User: The target is an N-acetyltransferase domain-containing protein from Bacilli.

Target sequence: MYYRLAEKEDYPVLVELWEKSVRASHTFLNEQDLLAIKQELPTYFPQVTLKIWYDYDQLVGFSGTTEHHLEMLFLAPQHRQKGLGSQILQQLIEKDHIRSVDVNTQNEAGLHFYLKQGFLVTGESPLDGQGRPYPLTHLTLKK

Starting binder: MSIEEEYERRMREFDEFQRKFSEFKKEMREKGYNDLSMFEIFKLFLPKHKNFKYILYFLRMIIDI

Co-folded model of the target and the binder:
Amino acid sequence: MYYRLAEKEDYPVLVELWEKSVRASHTFLNEQDLLAIKQELPTYFPQVTLKIWYDYDQLVGFSGTTEHHLEMLFLAPQHRQKGLGSQILQQLIEKDHIRSVDVNTQNEAGLHFYLKQGFLVTGESPLDGQGRPYPLTHLTLKK
Amino acid sequence: MSIEEEYERRMREFDEFQRKFSEFKKEMREKGYNDLSMFEIFKLFLPKHKNFKYILYFLRMIIDI
């Protein structure tokens, strides 16, 4: 498994991959918010170190990181539950020293994935009552 | 700065963002802006603070891993 850094020309493919992934895993996300985020992803992508991951010649997913925080990790749905996500995460931990991630509390599969990788819950950001935020669970890896 | 100190700093900054954004949403409603989406409210919030990290923090509230 290998990666390359994303270039601006890659953004359309990553936006489509993001949408497919989120529709499969973030069923709590309403359509209006999903489409609004989709339109803004290209402005977000330059803000992170963006890696595109391949298994052989197949694009399987992408990651975004800042400092030691994992901002994004999305796999195409057809590549999930095959150990590829854990291989990517292990490289990010070992090479990029990633130690923290935030997961929507309603994304049970994502939460389970990080807990199985040894992350621990260290905080939560609940609904604030002023709108429709999605609650977050904050996770850290102690070593 | 240690990774633990970095995490604590990031969490304080995120919490501060959440409080400021929550107060701004409340202010907008009190002024009668009850029809704005959360994203529209954030677009009004962002220029007042000129903090690039707020884009990341806002998207964490809506998208994640």
């Amino acid at each position: 498994m290998y990666y390359r850094l994303a270039e601006k020309e890659d953004y359309p493919v990553l936006v489509e991959l993001w949408e497919k992934s989120v529709r499969a895993s973030h069923t709590f996300l309403n359509e209006q918010d999903l489409l609004a985020i989709k339109q803004e992803l290209p402005t977000y992508f330059p803000q992170v170190t963006l890696k595109i991951w391949y298994d052989y010649d197949q694009l399987v997913g992408f990651s975004g990181t800042t400092e030691h925080h994992l901002e994004m990790l999305f796999l195409a749905p057809q590549h999930r539950q095959k150990g590829l996500g854990s291989q990517i995460l292990q490289q990010l931990i070992e090479k990029d020293h990633i130690r923290s991630v935030d997961v929507n509390t309603q994304n049970e599969a994502g939460l389970h994935f990080y807990l199985k990788q040894g992350f621990l819950v260290t905080g939560e950001s609940p609904l604030d009552g002023q709108g429709r935020p999605y609650p977050l669970t904050h996770l850290t890896l102690k070593k | 700065m240690s990774i633990e100190e970095e995490y604590e700093r990031r969490m304080r900054e995120f919490d501060e963002f959440q409080r400021k954004f929550s107060e701004f949403k409340k202010e907008m409603r009190e002024k009668g802006y009850n029809d704005l989406s959360m994203f529209e409210i954030f677009k009004l919030f962002l220029p007042k603070h000129k903090n690039f990290k707020y884009i990341l923090y806002f998207l964490r509230m809506i998208i994640d891993i």

Advisor: All structures and outcomes here come from computational prediction, so real binding may differ.

User: The first trial makes the binder mutations Lys25→Arg and Ile65→Asn. Lys25 forms a salt bridge with target Asp128, and Ile65 packs against target Met72, Leu73 and Tyr114. What happens?

Advisor: Predicted binding is about the same, so the starting design remains the parent sequence. Arg25 keeps the bridge. Asn65 trades Leu73 packing for hydrogen bonds to the target backbone at Leu73 and Asp102, perhaps an even exchange.

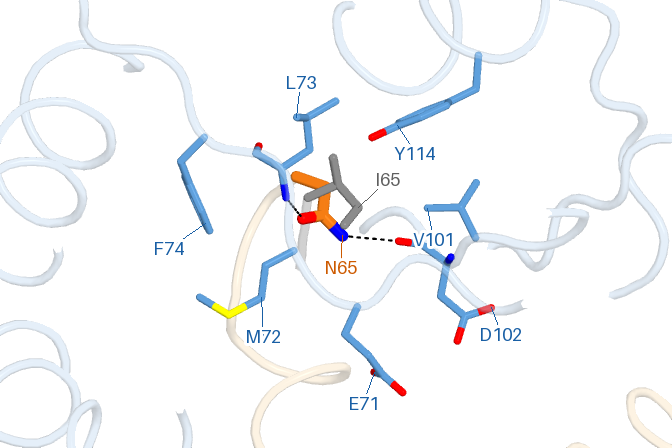
Ile65→Asn near target Met72, Leu73 and Asp102, with the old side chain gray, the new one orange and target residues blue. These views use one predicted model apiece and draw its polar contacts as dashes; a bond that most other predictions lack is treated as absent in the text.

User: What about Ile65→Asn with Asp64→Gly? Asp64 hydrogen-bonds to target His26 and Asn104.

Advisor: Predicted affinity rises, and this becomes the parent sequence. Gly64 bonds to both residues through its backbone, while Asn65 hydrogen-bonds to the target backbone at Glu71, Leu73, Asp102 and Asn104. Glycine's small size and flexibility may let the binder's tail settle against these strands.

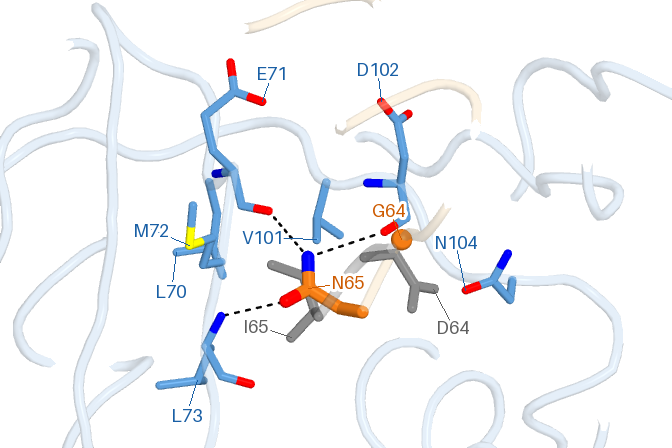
Asp64→Gly and Ile65→Asn near target Glu71, Leu73, Asp102 and Asn104.

User: And Ser22→Ala with Arg60→Lys? Ser22 has no steady contact, while Arg60 forms salt bridges with target Glu71 and Asp102.

Advisor: Predicted binding is stronger, and both mutations join the parent sequence. Ala22 makes no lasting contact, Lys60 bridges only to Asp102, and binder Ile62 gains target Tyr134. These contacts do not clearly explain the gain or show which mutation earns it.

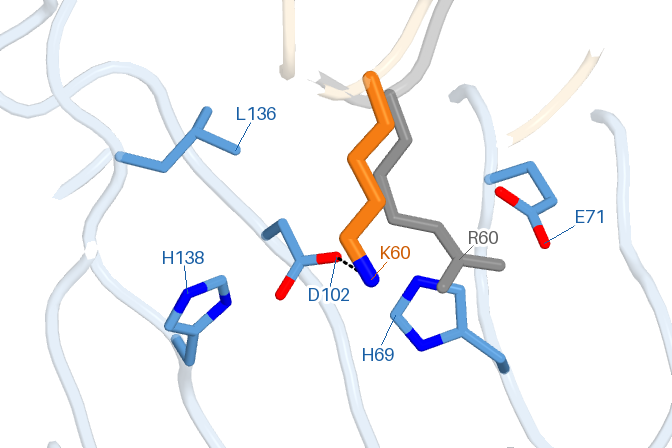
Arg60→Lys near target Glu71 and Asp102.

User: Suppose Lys60→Arg comes with Ile63→Met. Lys60 pairs with target Asp102, and Ile63 packs against target Val22, His26 and Ile37.

Advisor: Predicted affinity falls. Met63 exchanges Val22 for target Trp18 and Phe74. Arg60 regains target Glu71, but binder Arg10 loses its bridges to that residue and Glu67, so the arginines may compete.

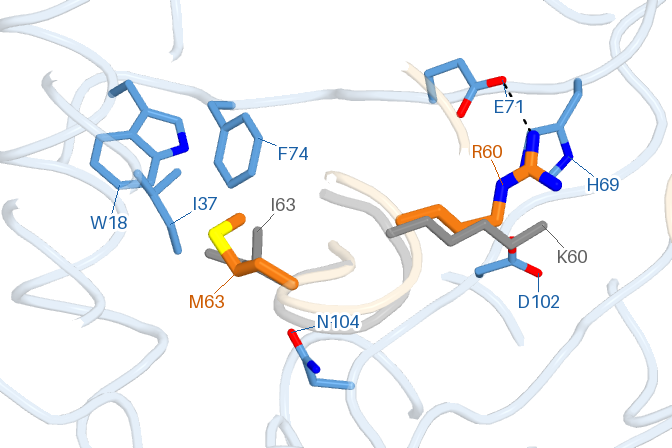
Lys60→Arg and Ile63→Met near target Trp18, Glu71, Phe74 and Asp102.

User: How does Ile63→Met fare with Leu59→Met? Leu59, in the third helix, rests on target Tyr44.

Advisor: Predicted affinity holds steady, and the parent sequence stays. Met59 keeps Tyr44 and adds target Ile37, while Met63 again reaches Trp18 and Phe74. Flexible hydrophobic side chains seem tolerated, which points tentatively to Arg60 as the previous trial's problem.

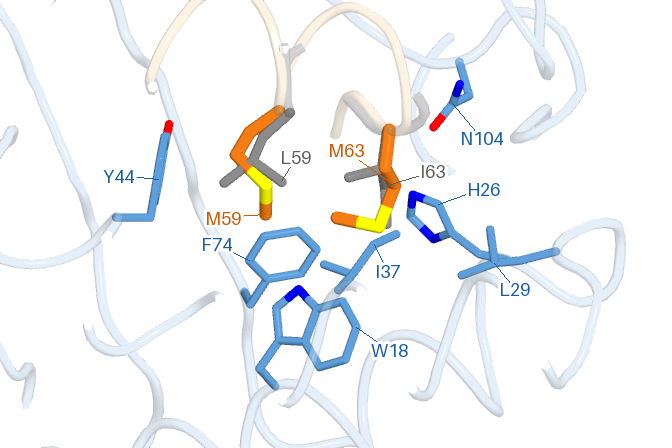
Leu59→Met and Ile63→Met near target Trp18, Ile37, Tyr44 and Phe74.

User: Next come Lys43→Asn and Asn65→Ile. Lys43, in the second helix, pairs with target Glu40, and Asn65 bonds to the target's strands.

Advisor: Predicted binding is much weaker, and the binder shifts. Asn43 has no steady partner, and Ile65 lies against target Leu73, Leu75 and Phe113. Losing both a salt bridge and asparagine's side-chain hydrogen bonds probably removes two anchors.

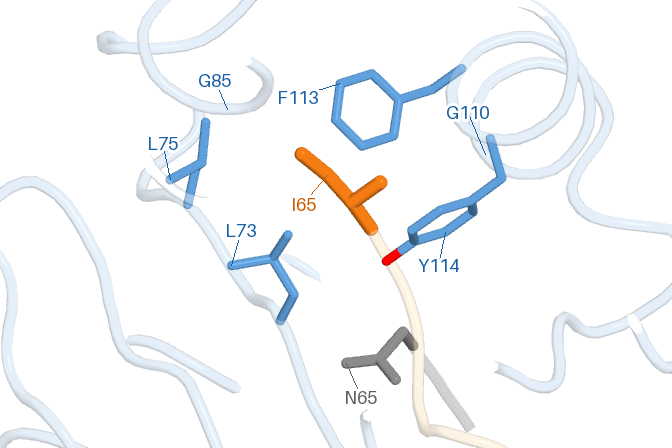
Overlay of Asn65→Ile near target Leu73, Leu75 and Phe113.

User: What about Tyr7→Ile and Leu56→Tyr? Tyr7 touches target Ser100 and Thr140 and hydrogen-bonds to Thr122, while Leu56 touches target Gln47.

Advisor: The pair lowers predicted affinity. Ile7 keeps the packing but lacks a hydroxyl for Thr122. Tyr56 reaches target Tyr44 and Glu71, while binder Ile55 loses Tyr44 and Lys43 loses its bridge. The missing hydroxyl or the added bulk could be responsible.

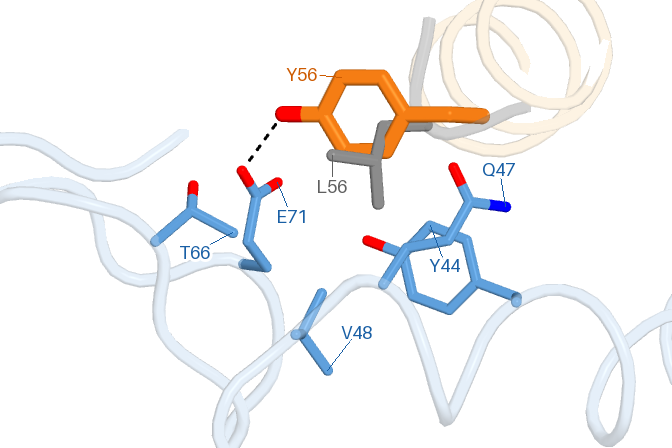
Leu56→Tyr near target Tyr44, Gln47 and Glu71.

User: And Lys43→Glu with Leu59→Phe, where the old residues meet target Glu40 and Tyr44, respectively?

Advisor: Predicted affinity drops sharply, and the binder moves. Glu43 makes no steady contact, and Phe59 lies against target Ile37, Glu40 and Tyr44. Repulsion between Glu43 and Glu40 is plausible, as is crowding by the ring.

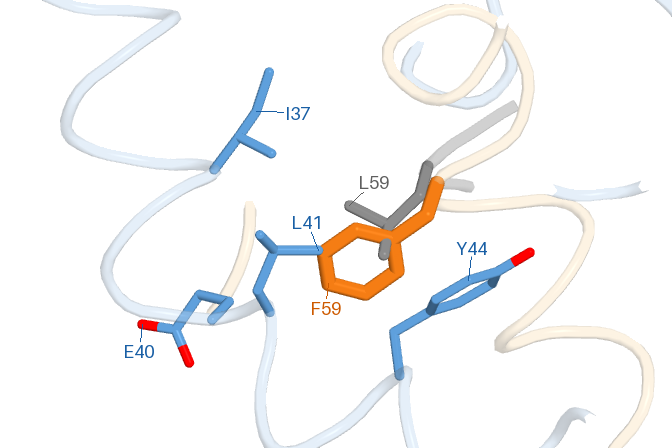
Leu59→Phe near target Ile37, Glu40 and Tyr44.

User: What if Leu59→Asp and Lys60→Glu replace the contacts with target Tyr44 and Asp102?

Advisor: Predicted binding is far weaker, with no reliable placement of the binder. Asp59 would put a charge against an aromatic surface and Glu60 would face another acid, both probably unfavorable.

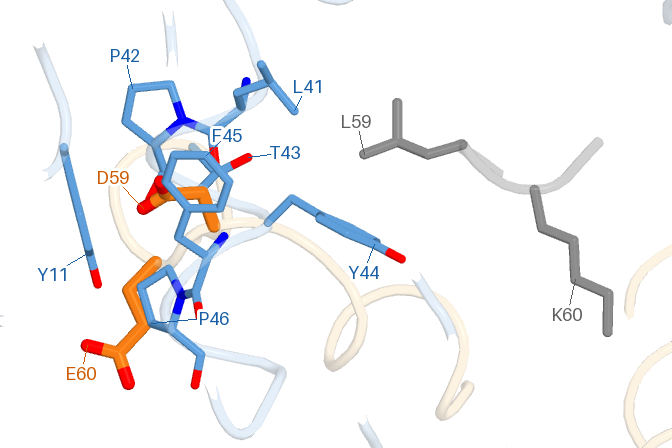
Overlay of Leu59→Asp and Lys60→Glu, with target Leu41, Tyr44 and Phe45.

User: Consider Leu59→Ser and Gly64→Leu. Leu59 sits on target Tyr44, and Gly64's backbone bonds to target His26 and Asn104.

Advisor: There is a large fall in predicted affinity. The binder repositions, with Ser59 still touching Tyr44 but Leu64 now against target Leu73 and Tyr114. Leucine may not fit where glycine sat, and serine offers little hydrophobic surface.

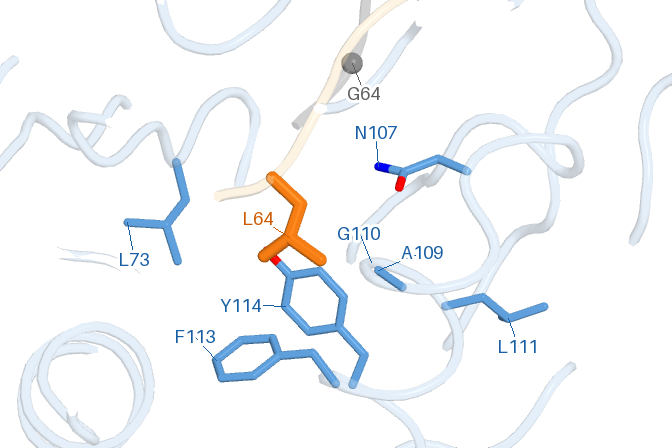
Overlay of Gly64→Leu near target Leu73 and Tyr114.

User: How about Ile62→Val and Ile63→Gln? Both isoleucines touch target Ile37, with Ile62 also on Tyr134 and Ile63 on Val22 and His26.

Advisor: Predicted binding weakens greatly. Neither replacement holds a steady contact, and binder Asn65 loses its backbone bond to target Asn104. Shortening one side chain and making the other polar likely loosens the packing that positions the tail.

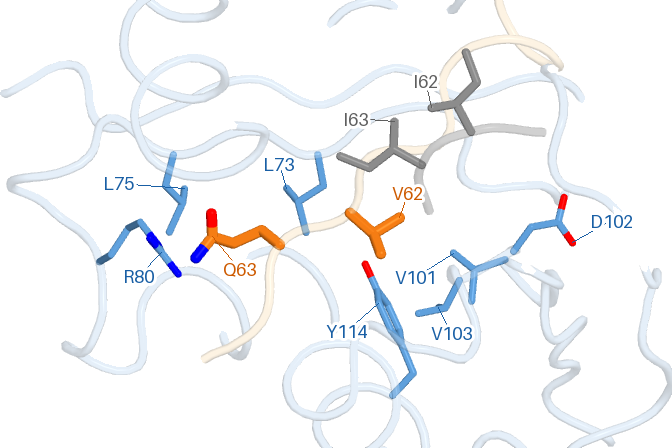
Overlay of Ile62→Val and Ile63→Gln, with target Leu73, Asp102 and Val103.

User: What do Arg10→Glu and Lys43→Glu do? Arg10, in the first helix, bridges to target Glu67 and Glu71, and Lys43 to target Glu40.

Advisor: Predicted affinity falls steeply, and no dependable binding position emerges. Both mutations set a negative charge opposite target glutamates, presumably turning attraction into repulsion.

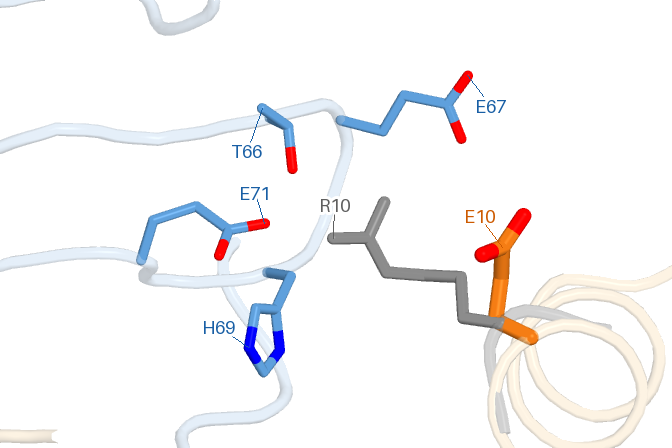
Arg10→Glu near target Glu67, His69 and Glu71.

User: And Ile3→Val with Leu59→Glu? Ile3 packs against target His68 and Arg99, and Leu59 against target Tyr44.

Advisor: Predicted binding is much weaker, and the binder's position is uncertain. A charge at the hydrophobic Tyr44 contact seems likelier to blame than the modest trim to valine, though neither mutation is tested alone.

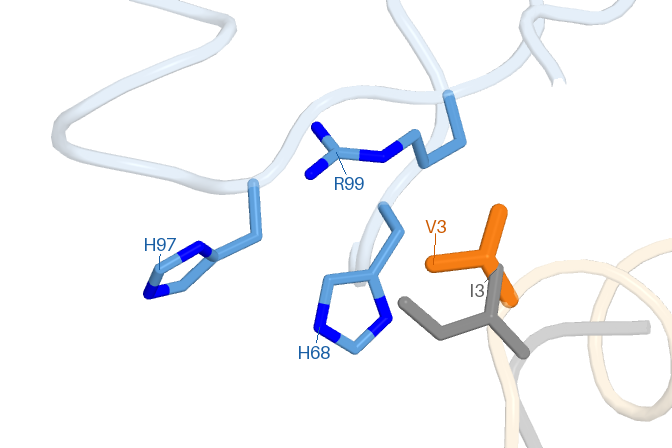
Overlay of Ile3→Val near target His68 and Arg99.

User: What about Arg10→Lys and Ile63→Leu? Arg10 meets target Thr66, Glu67, His69 and Glu71, while Ile63 meets target Val22, His26 and Ile37.

Advisor: Predicted affinity is essentially unchanged, so neither is kept. Lys10 retains every partner except Glu71, and Leu63 swaps Val22 for target Trp18. Preserving positive charge at one site and hydrophobic bulk at the other appears sufficient.

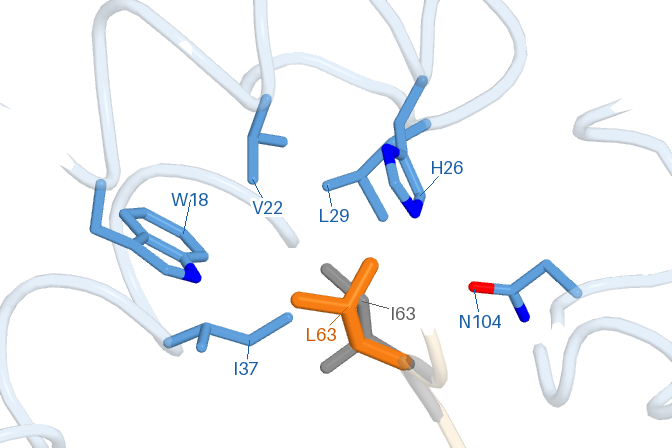
Ile63→Leu near target Trp18, Val22, His26 and Ile37.

User: Then take Arg9→Ala and Met38→Ile. Arg9 pairs with target Glu67, and Met38 has no steady contact in the parent sequence.

Advisor: Predicted binding is weaker. Ala9 has no lasting partner, and Ile38 only grazes target Gly131. The lost salt bridge is the likelier cause.

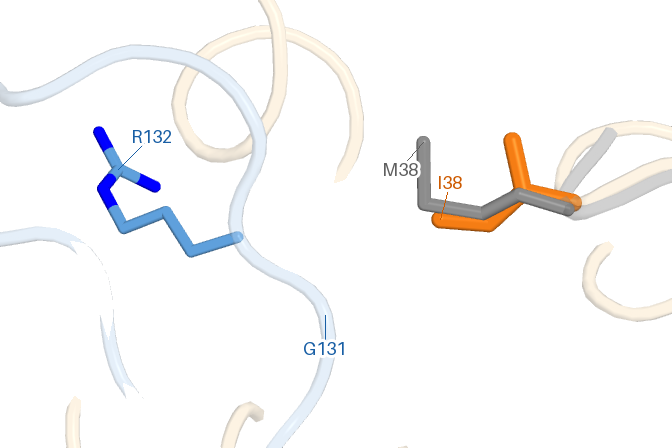
Met38→Ile near target Gly131 and Arg132.

User: How do Arg10→Met and Phe39→Asp fare? Arg10 bridges to target Glu67 and Glu71, and Phe39 covers target Ala36 and Ile37.

Advisor: They cut predicted affinity severely, leaving no trustworthy model of the complex. Methionine cannot form salt bridges and aspartate suits a nonpolar patch poorly, so either could contribute.

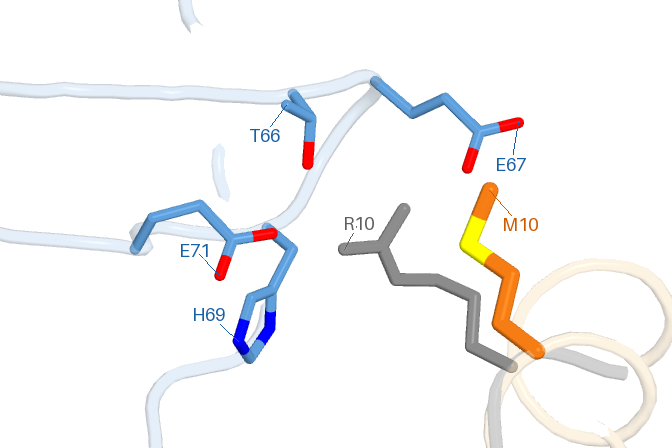
Overlay of Arg10→Met near target Glu67 and Glu71.

User: And Lys43→His with Leu56→Ile, whose old residues contact target Glu40 and Gln47, respectively?

Advisor: Predicted affinity falls, and the binder shifts. His43 hydrogen-bonds to Glu40, while Ile56 touches Gln47 and target Tyr44. Histidine, usually uncharged, may be a poor substitute for lysine, although isoleucine's branching could also disturb the third helix.

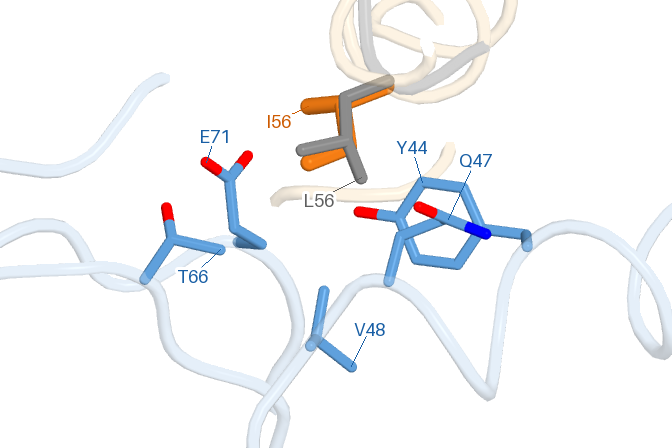
Leu56→Ile near target Tyr44 and Gln47.

User: Which design is best overall, and what does this target want?

Advisor: The best carries Ser22→Ala, Arg60→Lys, Asp64→Gly and Ile65→Asn. Its interface is confidently modelled, and its predicted binding is far stronger than the starting design's.

Final binder: MSIEEEYERRMREFDEFQRKFAEFKKEMREKGYNDLSMFEIFKLFLPKHKNFKYILYFLKMIIGN

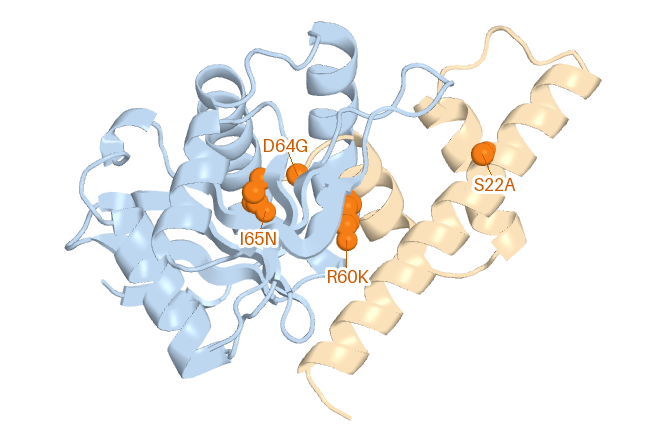
The whole final complex, with the target pale blue, the binder pale orange and side chains that differ from the start as orange spheres.

The predictions favor a binder ending in Gly64 and Asn65, a flexible residue followed by one that hydrogen-bonds to the target's strands. They also favor positive charges facing the target's acids: Arg9 at Glu67, arginine or lysine at binder position 10 beside it, Lys43 at Glu40 and Lys60 at Asp102.

Hydrophobic packing completes the interface. Leucine or methionine at binder position 59 suits target Tyr44, and isoleucine, leucine or methionine at 63 suits the patch around target His26 and Ile37. Binder Tyr7, Phe39, Leu56 and Ile62 seem worth keeping.

The predictions argue against removing or reversing those positive charges, placing polar residues at binder positions 39, 59 or 63, and adding bulk at 64. Because the mutations come in pairs, each single-position preference remains an inference.